# Reading a nanobody interface on a thiamine-binding domain protein

The binder covers a surface where a helix lies beside strands and loops, mixing exposed leucines, valines and phenylalanines with charged side chains. This surface belongs to a thiamine-binding protein domain-containing protein from Aerococcaceae, and the binder is a 126-residue nanobody. Every structure and outcome here is a computer's prediction, with nothing measured at the bench.

Target sequence: MHCSIALQILPQYVDEKKLLEVVDKVIRYLESQVSPENITVSPFETTLQGDYDDLMALLKKAIQLAGEDGVEIFANVKVSYCEKGDVLTIEDKLSPYRD

Starting nanobody: QVQLQESGGGLVQAGGSLRLSCAASGNVAAIFSIGWYRQAPGKERELVASIIMGMILVYADSVKGRFTISRDNAKNTVYLQMNSLKPEDTAVYYCAARTYYWSREEKRFVPASEYWGQGTQVTVSS

Here is the predicted structure of the unmutated complex.
Amino acid sequence: MHCSIALQILPQYVDEKKLLEVVDKVIRYLESQVSPENITVSPFETTLQGDYDDLMALLKKAIQLAGEDGVEIFANVKVSYCEKGDVLTIEDKLSPYRD
Amino acid sequence: QVQLQESGGGLVQAGGSLRLSCAASGNVAAIFSIGWYRQAPGKERELVASIIMGMILVYADSVKGRFTISRDNAKNTVYLQMNSLKPEDTAVYYCAARTYYWSREEKRFVPASEYWGQGTQVTVSS
Repeated sequence: MHCSIALQILPQYVDEKKLLEVVDKVIRYLESQVSPENITVSPFETTLQGDYDDLMALLKKAIQLAGEDGVEIFANVKVSYCEKGDVLTIEDKLSPYRD
Repeated sequence: QVQLQESGGGLVQAGGSLRLSCAASGNVAAIFSIGWYRQAPGKERELVASIIMGMILVYADSVKGRFTISRDNAKNTVYLQMNSLKPEDTAVYYCAARTYYWSREEKRFVPASEYWGQGTQVTVSS
């Protein structure tokens, strides 16, 4: 079972410096949990690929980590899921869906 | 490279309204934050309003409730709607964008580039 998610963590009511601190912290955590080929970090979002249950667990922890200092979090999440096949890999998705 | 083109400045009476536009082109997917700064004669350039990560809106206290920043993703354009204008809003208004990249070595977003438009004059007469 393969899954891909795109995650955008949006700390609320903070300035740009604090926002970057929160986002950096979350991305460090995510990079520590997956191999480099399974994560792509861009300014707007972080894309992960792997097992559905593993990714949902990572998503839960990432949001909790972002908000642990009382920072209100709004998160955008896109999910691509296939029970019996592969979803398109991060490599497969890059060109047609970016500016 | 990102190119920014401002428009919409001009002369307006106090209490009036004006809308500034900033069209972004080039590698716009790299833009982390984009917004408006202003500089009055003899003053330092100051933040007016910005959009961070495409969704978070930040305003200077002096313009809250009067100015609204917004964007049109289809046109890659950011707008500043300026209502209830005051003579102290007189300044050159600049569109600016910042880019960052994720450094795996430093484990943080690192500043990459800062882009500025040419500026547009807004003059508010009493």

Residues are numbered sequentially along each chain, not by an antibody scheme. Every swap is in the binder, and each variant is built on and compared with the running best, initially the starting design.

## Variant 1

Binder Val28 in CDR1 has no steady contact, while Phe32 rests against the target's Glu16, Leu19, Leu20 and Pro43. What follows from V28K with F32N?

A large predicted loss, with no reliable placement of the binder. Small, polar asparagine is probably a poor cover for the leucines, though the lysine may contribute.

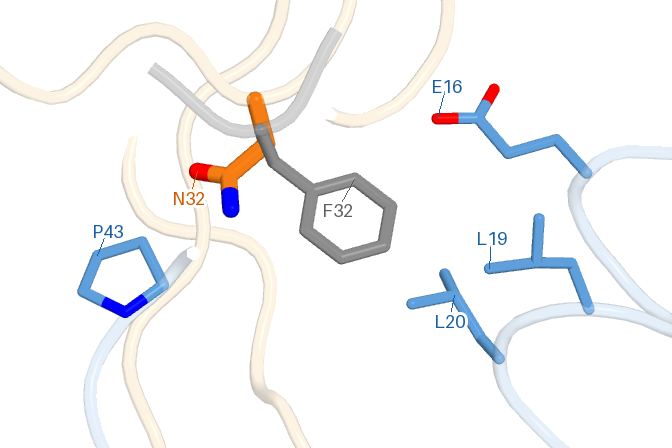
F32N is shown near Glu16, Leu19, Leu20 and Pro43, with the old side chain gray, the new one orange and target residues blue. Each close-up shows one of several predicted models, with close polar atoms joined by dashes; the discussion ignores those that don't recur across predictions.

## Variant 2

Binder Ile52 in CDR2 lies against the target's Glu16 and Leu19. How does I52E fare alongside V28L, at the noncontacting CDR1 position?

It ranks far lower, and the binding geometry is uncertain. A new carboxylate would plausibly repel target Glu16 and suit Leu19 poorly.

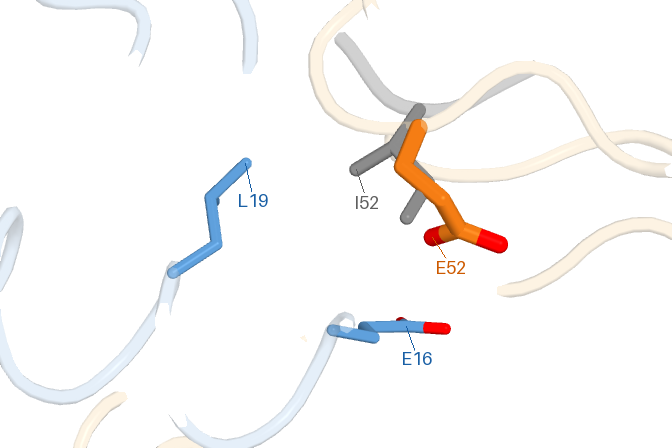
I52E is overlaid on the earlier design's pose beside target Glu16 and Leu19.

## Variant 3

Binder Ile56 in CDR2 touches the target's Leu10 and Leu19, and Arg98 in CDR3 forms a salt bridge with its Glu16. What do I56V and R98K do?

Predicted binding is stronger, making this the running best. Valine keeps the leucine contacts and lysine keeps the salt bridge. Both preserve the chemistry, but the contacts do not explain the gain or show which swap supplies it.

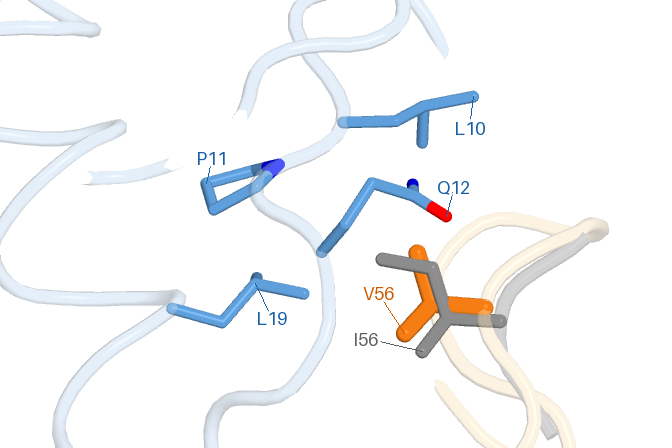
I56V is shown with target Leu10, Pro11, Gln12 and Leu19.

## Variant 4

In CDR2, binder Met53 meets the target's Leu10 and Leu19 and makes a backbone hydrogen bond to Gln8, while Met55 touches target Leu10 and Phe74. Where does M53D with M55F rank?

Lower than the running best. Asp53 adds a hydrogen bond to target Gln8 and reaches Phe44 but leaves Leu19, and Phe55 holds Leu10 without Phe74. The polar bond may not repay the lost nonpolar contact in this setting.

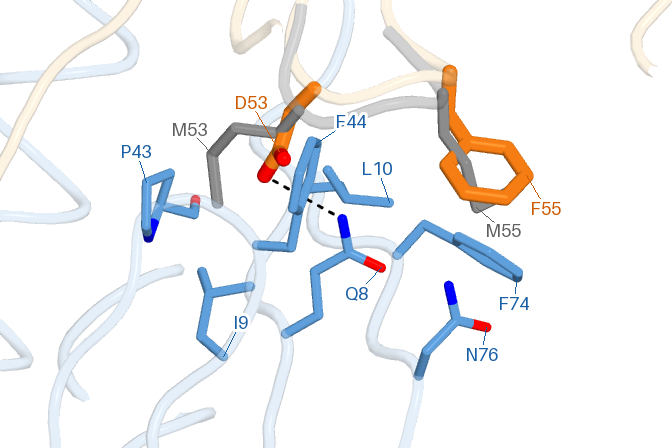
M53D and M55F appear with target Gln8, Leu10, Phe44 and Phe74.

## Variant 5

Binder Phe32 now covers the target's Leu19, Leu20 and Pro43, and Met53 meets its Gln8, Leu10 and Leu19. How do F32Y and M53L compare?

Predicted binding is much weaker, and no dependable complex emerges. An added hydroxyl or a branched chain might crowd the area around target Leu19, so even conservative swaps may matter here.

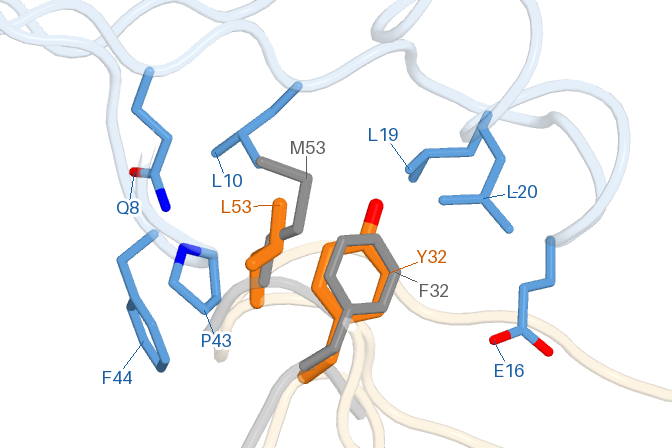
M53L and F32Y are shown around target Leu10, Leu19, Leu20 and Pro43.

## Variant 6

Next to binder Phe32, with its leucine and proline contacts, Ser33 only grazes the target's Glu16. What happens with F32R and S33L?

The pair brings a large predicted loss. Arg32 forms a salt bridge with target Asp24 but gives up the ring's contacts, and Leu33 still only brushes Glu16. Binder Met53 gains target Val23, yet Tyr100 and Phe109 both lose Leu20, and Met55 loses Phe74. The salt bridge seems a poor trade for that packing.

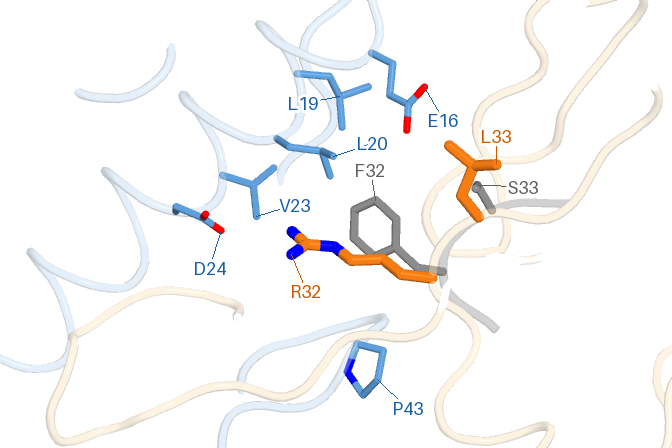
F32R and S33L appear with target Glu16, Leu19, Leu20 and Asp24.

## Variant 7

Binder Arg104 in CDR3 pairs with the target's Glu31 and touches Pro36. What is the effect of R104A together with F32L, at the ring over target Leu19 and Leu20?

The variant ranks far lower, without a trustworthy pose. Alanine cannot make the salt bridge and leucine offers less surface than phenylalanine, so both ends of the interface may suffer.

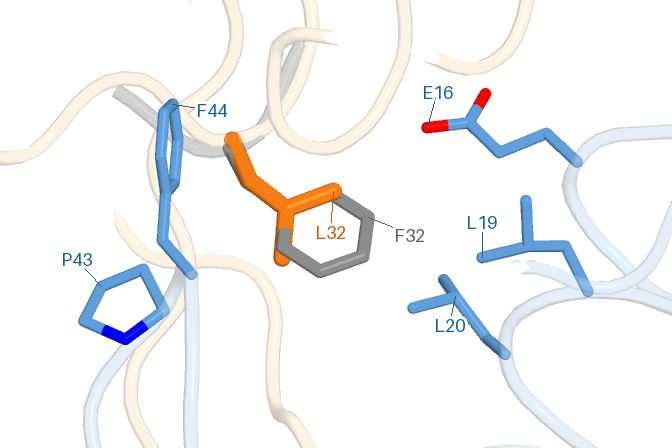
F32L is shown with target Leu19, Leu20, Pro43 and Phe44.

## Variant 8

Binder Arg108 in CDR3 skims the target's Asp24 and Arg28. How does R108M do with F32R and R104Y, which replace the ring over target Leu20 and the partner of Glu31?

A large predicted loss results, and the binder's position is unresolved. Placing a charge by the leucines while removing positive charges near acidic residues is a plausible cause.

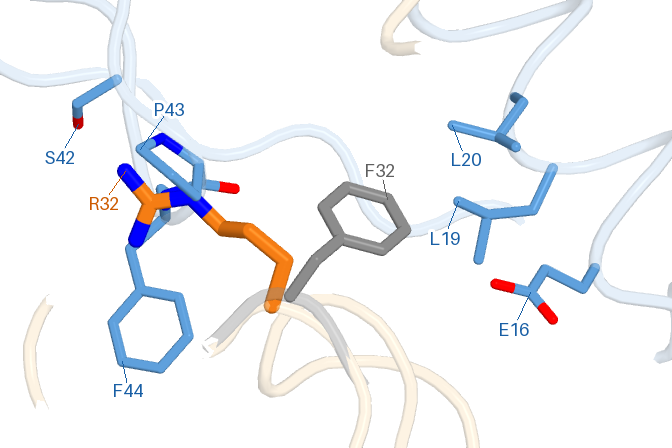
F32R is overlaid on the earlier design's pose near target Leu19, Leu20 and Pro43.

## Variant 9

Binder Ala29 in CDR1 has no lasting contact, while Met53 and Met55 share the target's Leu10. What comes of A29S, M53D and M55F?

Predicted binding is weaker. Ser29 just reaches target Phe44, Asp53 bonds to Gln8 but leaves Leu19, and Phe55 trades Phe74 for Gln8. The serine does not rescue the pair from variant 4.

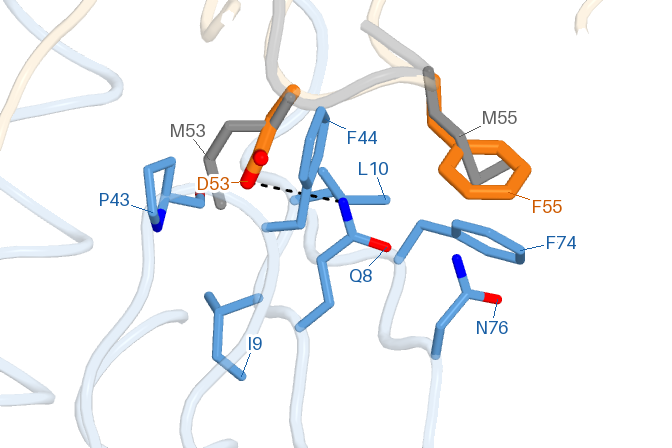
M53D and M55F are shown with target Gln8, Leu10, Phe44 and Phe74.

## Variant 10

Binder Phe32 covers the target's Leu19, Leu20 and Pro43, Ser33 grazes Glu16, and Ile52 touches Glu16 and Leu19. Where do F32L, S33T and I52N land?

They rank lower. Leu32 keeps the leucines but misses target Pro43, Thr33 remains marginal, and Asn52 retains only Leu19. Binder Met53 loses its bond to target Gln8, and Met55 moves from Leu10 and Phe74 to Gln12. Thinner packing may let CDR2 shift.

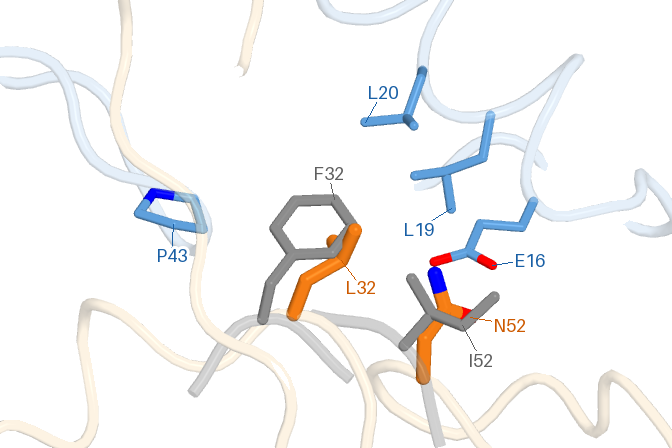
F32L and I52N appear with target Glu16, Leu19, Leu20 and Pro43.

## Variant 11

In CDR3, binder Lys98 pairs with the target's Glu16. Phe109 nestles among its Leu20, Val23, Ile27, Val41, Ser42 and Pro43, with a backbone hydrogen bond to Asp24. What do K98T and F109K do?

Predicted binding is far weaker, with no credible arrangement of the partners. Threonine cannot form the salt bridge, and lysine would probably bury a charge in a greasy hollow. Either could be responsible.

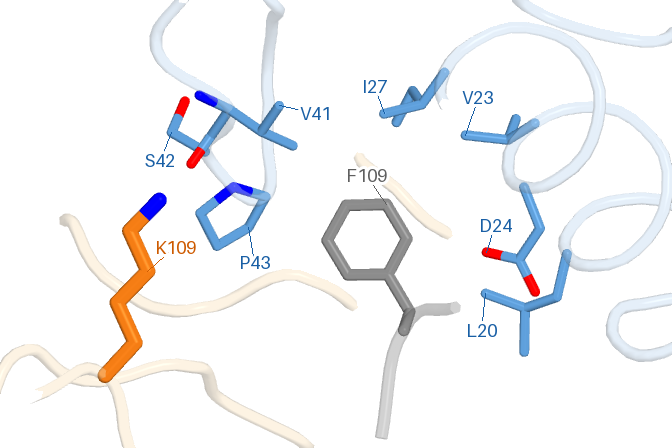
F109K is overlaid on the earlier design's pose among target Leu20, Val23, Ile27, Val41 and Pro43.

## Variant 12

Binder Lys107 lies along the target's Arg28 and makes a backbone hydrogen bond to it, while Arg108 skims Asp24 and Arg28. How do K107N and R108I fare?

They rank far lower, and the pose is uncertain. These modest contacts hardly explain so large a drop, though losing positive charge near the helix's acids or reshaping CDR3 might.

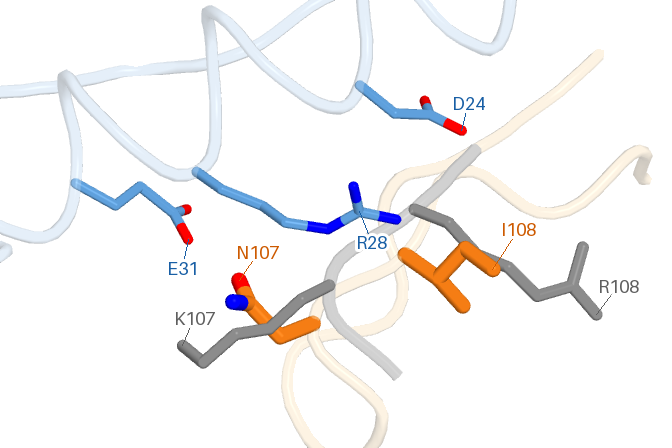
K107N and R108I are overlaid on the earlier design's pose near target Asp24, Arg28 and Glu31.

## Variant 13

Binder Met53 meets the target's Gln8, Leu10 and Leu19, Gly54 brushes Phe44, and Arg104 pairs with Glu31. What follows from M53I, G54F and R104Y?

The predicted loss is large, and the binder finds no reliable position. Branching and bulk could strain the CDR2 turn, while tyrosine cannot replace the salt bridge.

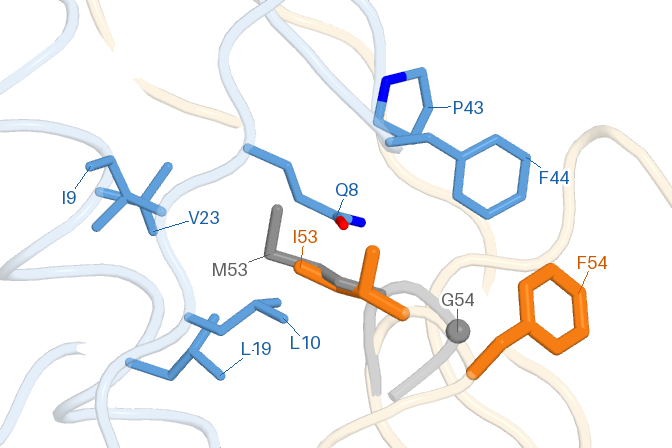
M53I and G54F appear with target Gln8, Leu10, Leu19 and Phe44.

## Variant 14

Binder Pro111 in CDR3 makes no steady contact, whereas Met53 and Met55 cover the target's Leu10, Leu19 and Phe74 between them. What do M53D, M55F and P111L give?

A predicted gain, and all three swaps enter the running best. Asp53 bonds to target Gln8, and both it and Phe55 touch Leu10. Binder Val58 gains target Asp15, and Tyr100 adds packing against Glu16.

Only P111L separates this from variant 4, so it makes the difference in this background. Leu111 has no steady contact either, which suggests an indirect effect, perhaps on the shape of CDR3.

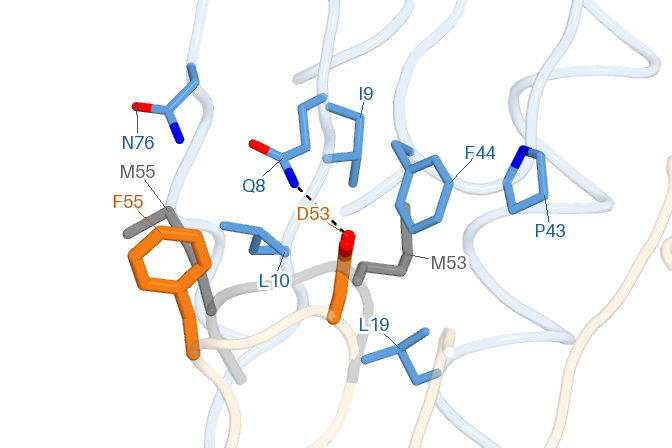
M53D and M55F are shown with target Gln8, Leu10, Leu19 and Phe44.

## Variant 15

Binder Ala29 now grazes the target's Phe44, Phe32 covers Leu19, Leu20, Pro43 and Phe44, and Asp53 meets Gln8 and Leu10. How do A29V, F32S and D53Y compare?

Predicted binding is much weaker. Val29 stays peripheral and Ser32 only skims target Pro43, while Tyr53 takes over Leu19, Pro43 and Phe44. Binder Trp102 gains target Arg28, and Tyr100 loses its packing against Glu16. A ring arriving from CDR2 apparently cannot replace Phe32, perhaps because it misses target Leu20 and abandons Gln8 and Leu10.

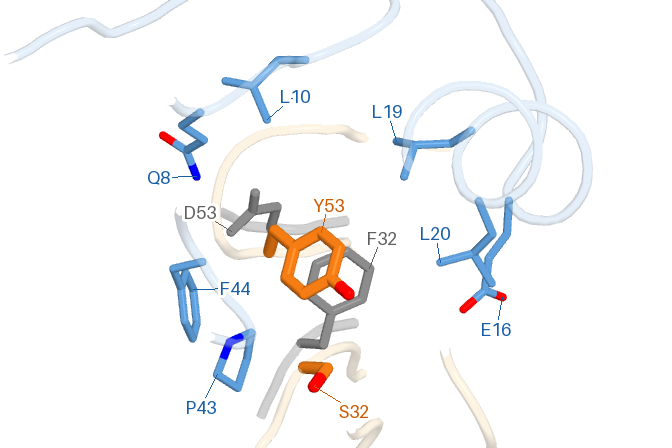
D53Y and F32S appear with target Gln8, Leu10, Leu19, Leu20, Pro43 and Phe44.

## Variant 16

Binder Tyr100 in CDR3 hydrogen-bonds to the target's Glu16 and leans on Leu20, while Ala29 grazes Phe44. What happens with A29G and Y100H?

This variant ranks far lower and lacks a dependable pose. The shorter histidine may fail to span both partners, and glycine may loosen CDR1.

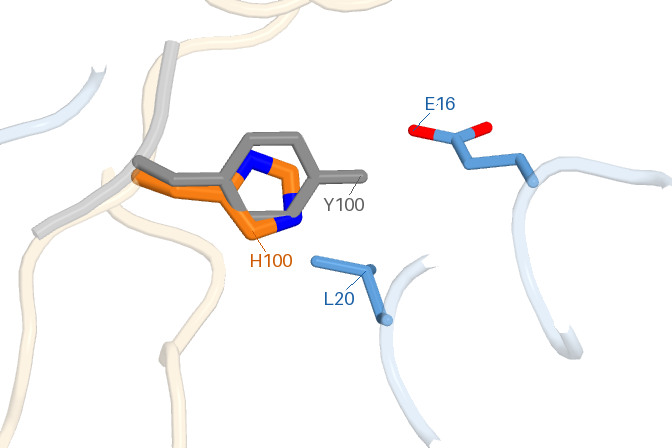
Y100H is shown beside target Glu16 and Leu20.

## Variant 17

Binder Asp53 bonds to the target's Gln8 and touches Leu10, while Gly54 has no steady contact. What do D53M and G54N do?

Predicted binding is stronger, and both swaps join the running best. The restored Met53 gives up target Gln8 but covers Leu10 and Leu19. Asn54 just brushes Phe44, and binder Tyr100 loses its packing against Glu16. Renewed leucine coverage may help, as may asparagine's tolerance of tight turns, but neither swap is isolated.

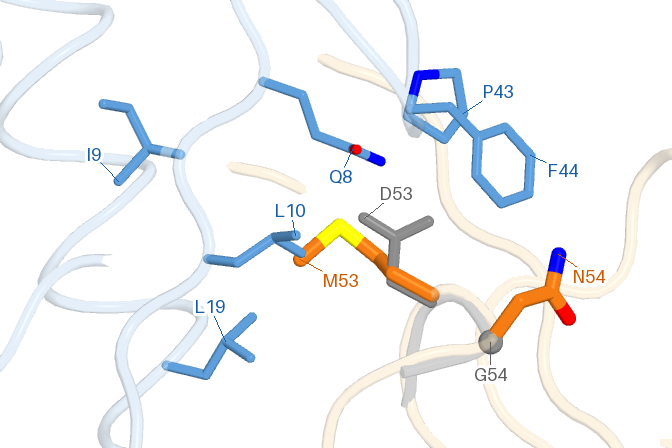
D53M and G54N appear with target Gln8, Leu10, Leu19 and Phe44.

## The overall best

Variant 17 ranks far higher than the start and has a confidently predicted interface. It carries G54N, M55F, I56V, R98K and P111L.

Final nanobody: QVQLQESGGGLVQAGGSLRLSCAASGNVAAIFSIGWYRQAPGKERELVASIIMNFVLVYADSVKGRFTISRDNAKNTVYLQMNSLKPEDTAVYYCAAKTYYWSREEKRFVLASEYWGQGTQVTVSS

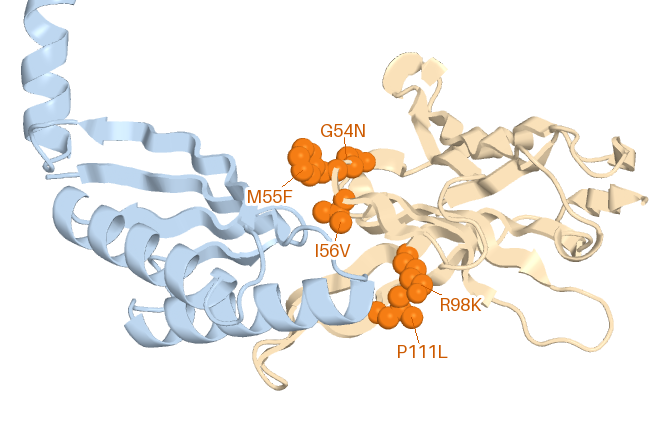
The final complex has the target in pale blue, the binder in pale orange and side chains that differ from the start as orange spheres.

## What this target wants

The predictions favor nonpolar cover at the center. Binder Phe32 lies over the target's Leu19, Leu20 and Pro43, and Phe109 fills the hollow lined by Val23, Ile27 and Val41. In CDR2, Ile52, Met53, Phe55 and Val56 together cover target Leu10, Leu19 and Phe74. Position 53 can also take aspartate when Leu111 is present.

Around that center, they favor partners for the target's acids. Binder Lys98 supplies a positive charge to target Glu16, with hydrogen bonds from Ser33 and Tyr100. Binder Arg104 and Trp102 engage target Glu31, the tryptophan also covering Ile27 and Val41, while Lys107 lies along target Arg28.

They disfavor replacing binder Phe32, placing an acid at 52 or a charge at 109, and removing the positive charges of CDR3. Because those swaps all came with others, these are patterns rather than isolated effects. Positions off the interface also deserve attention, as the predicted gain from Leu111 shows.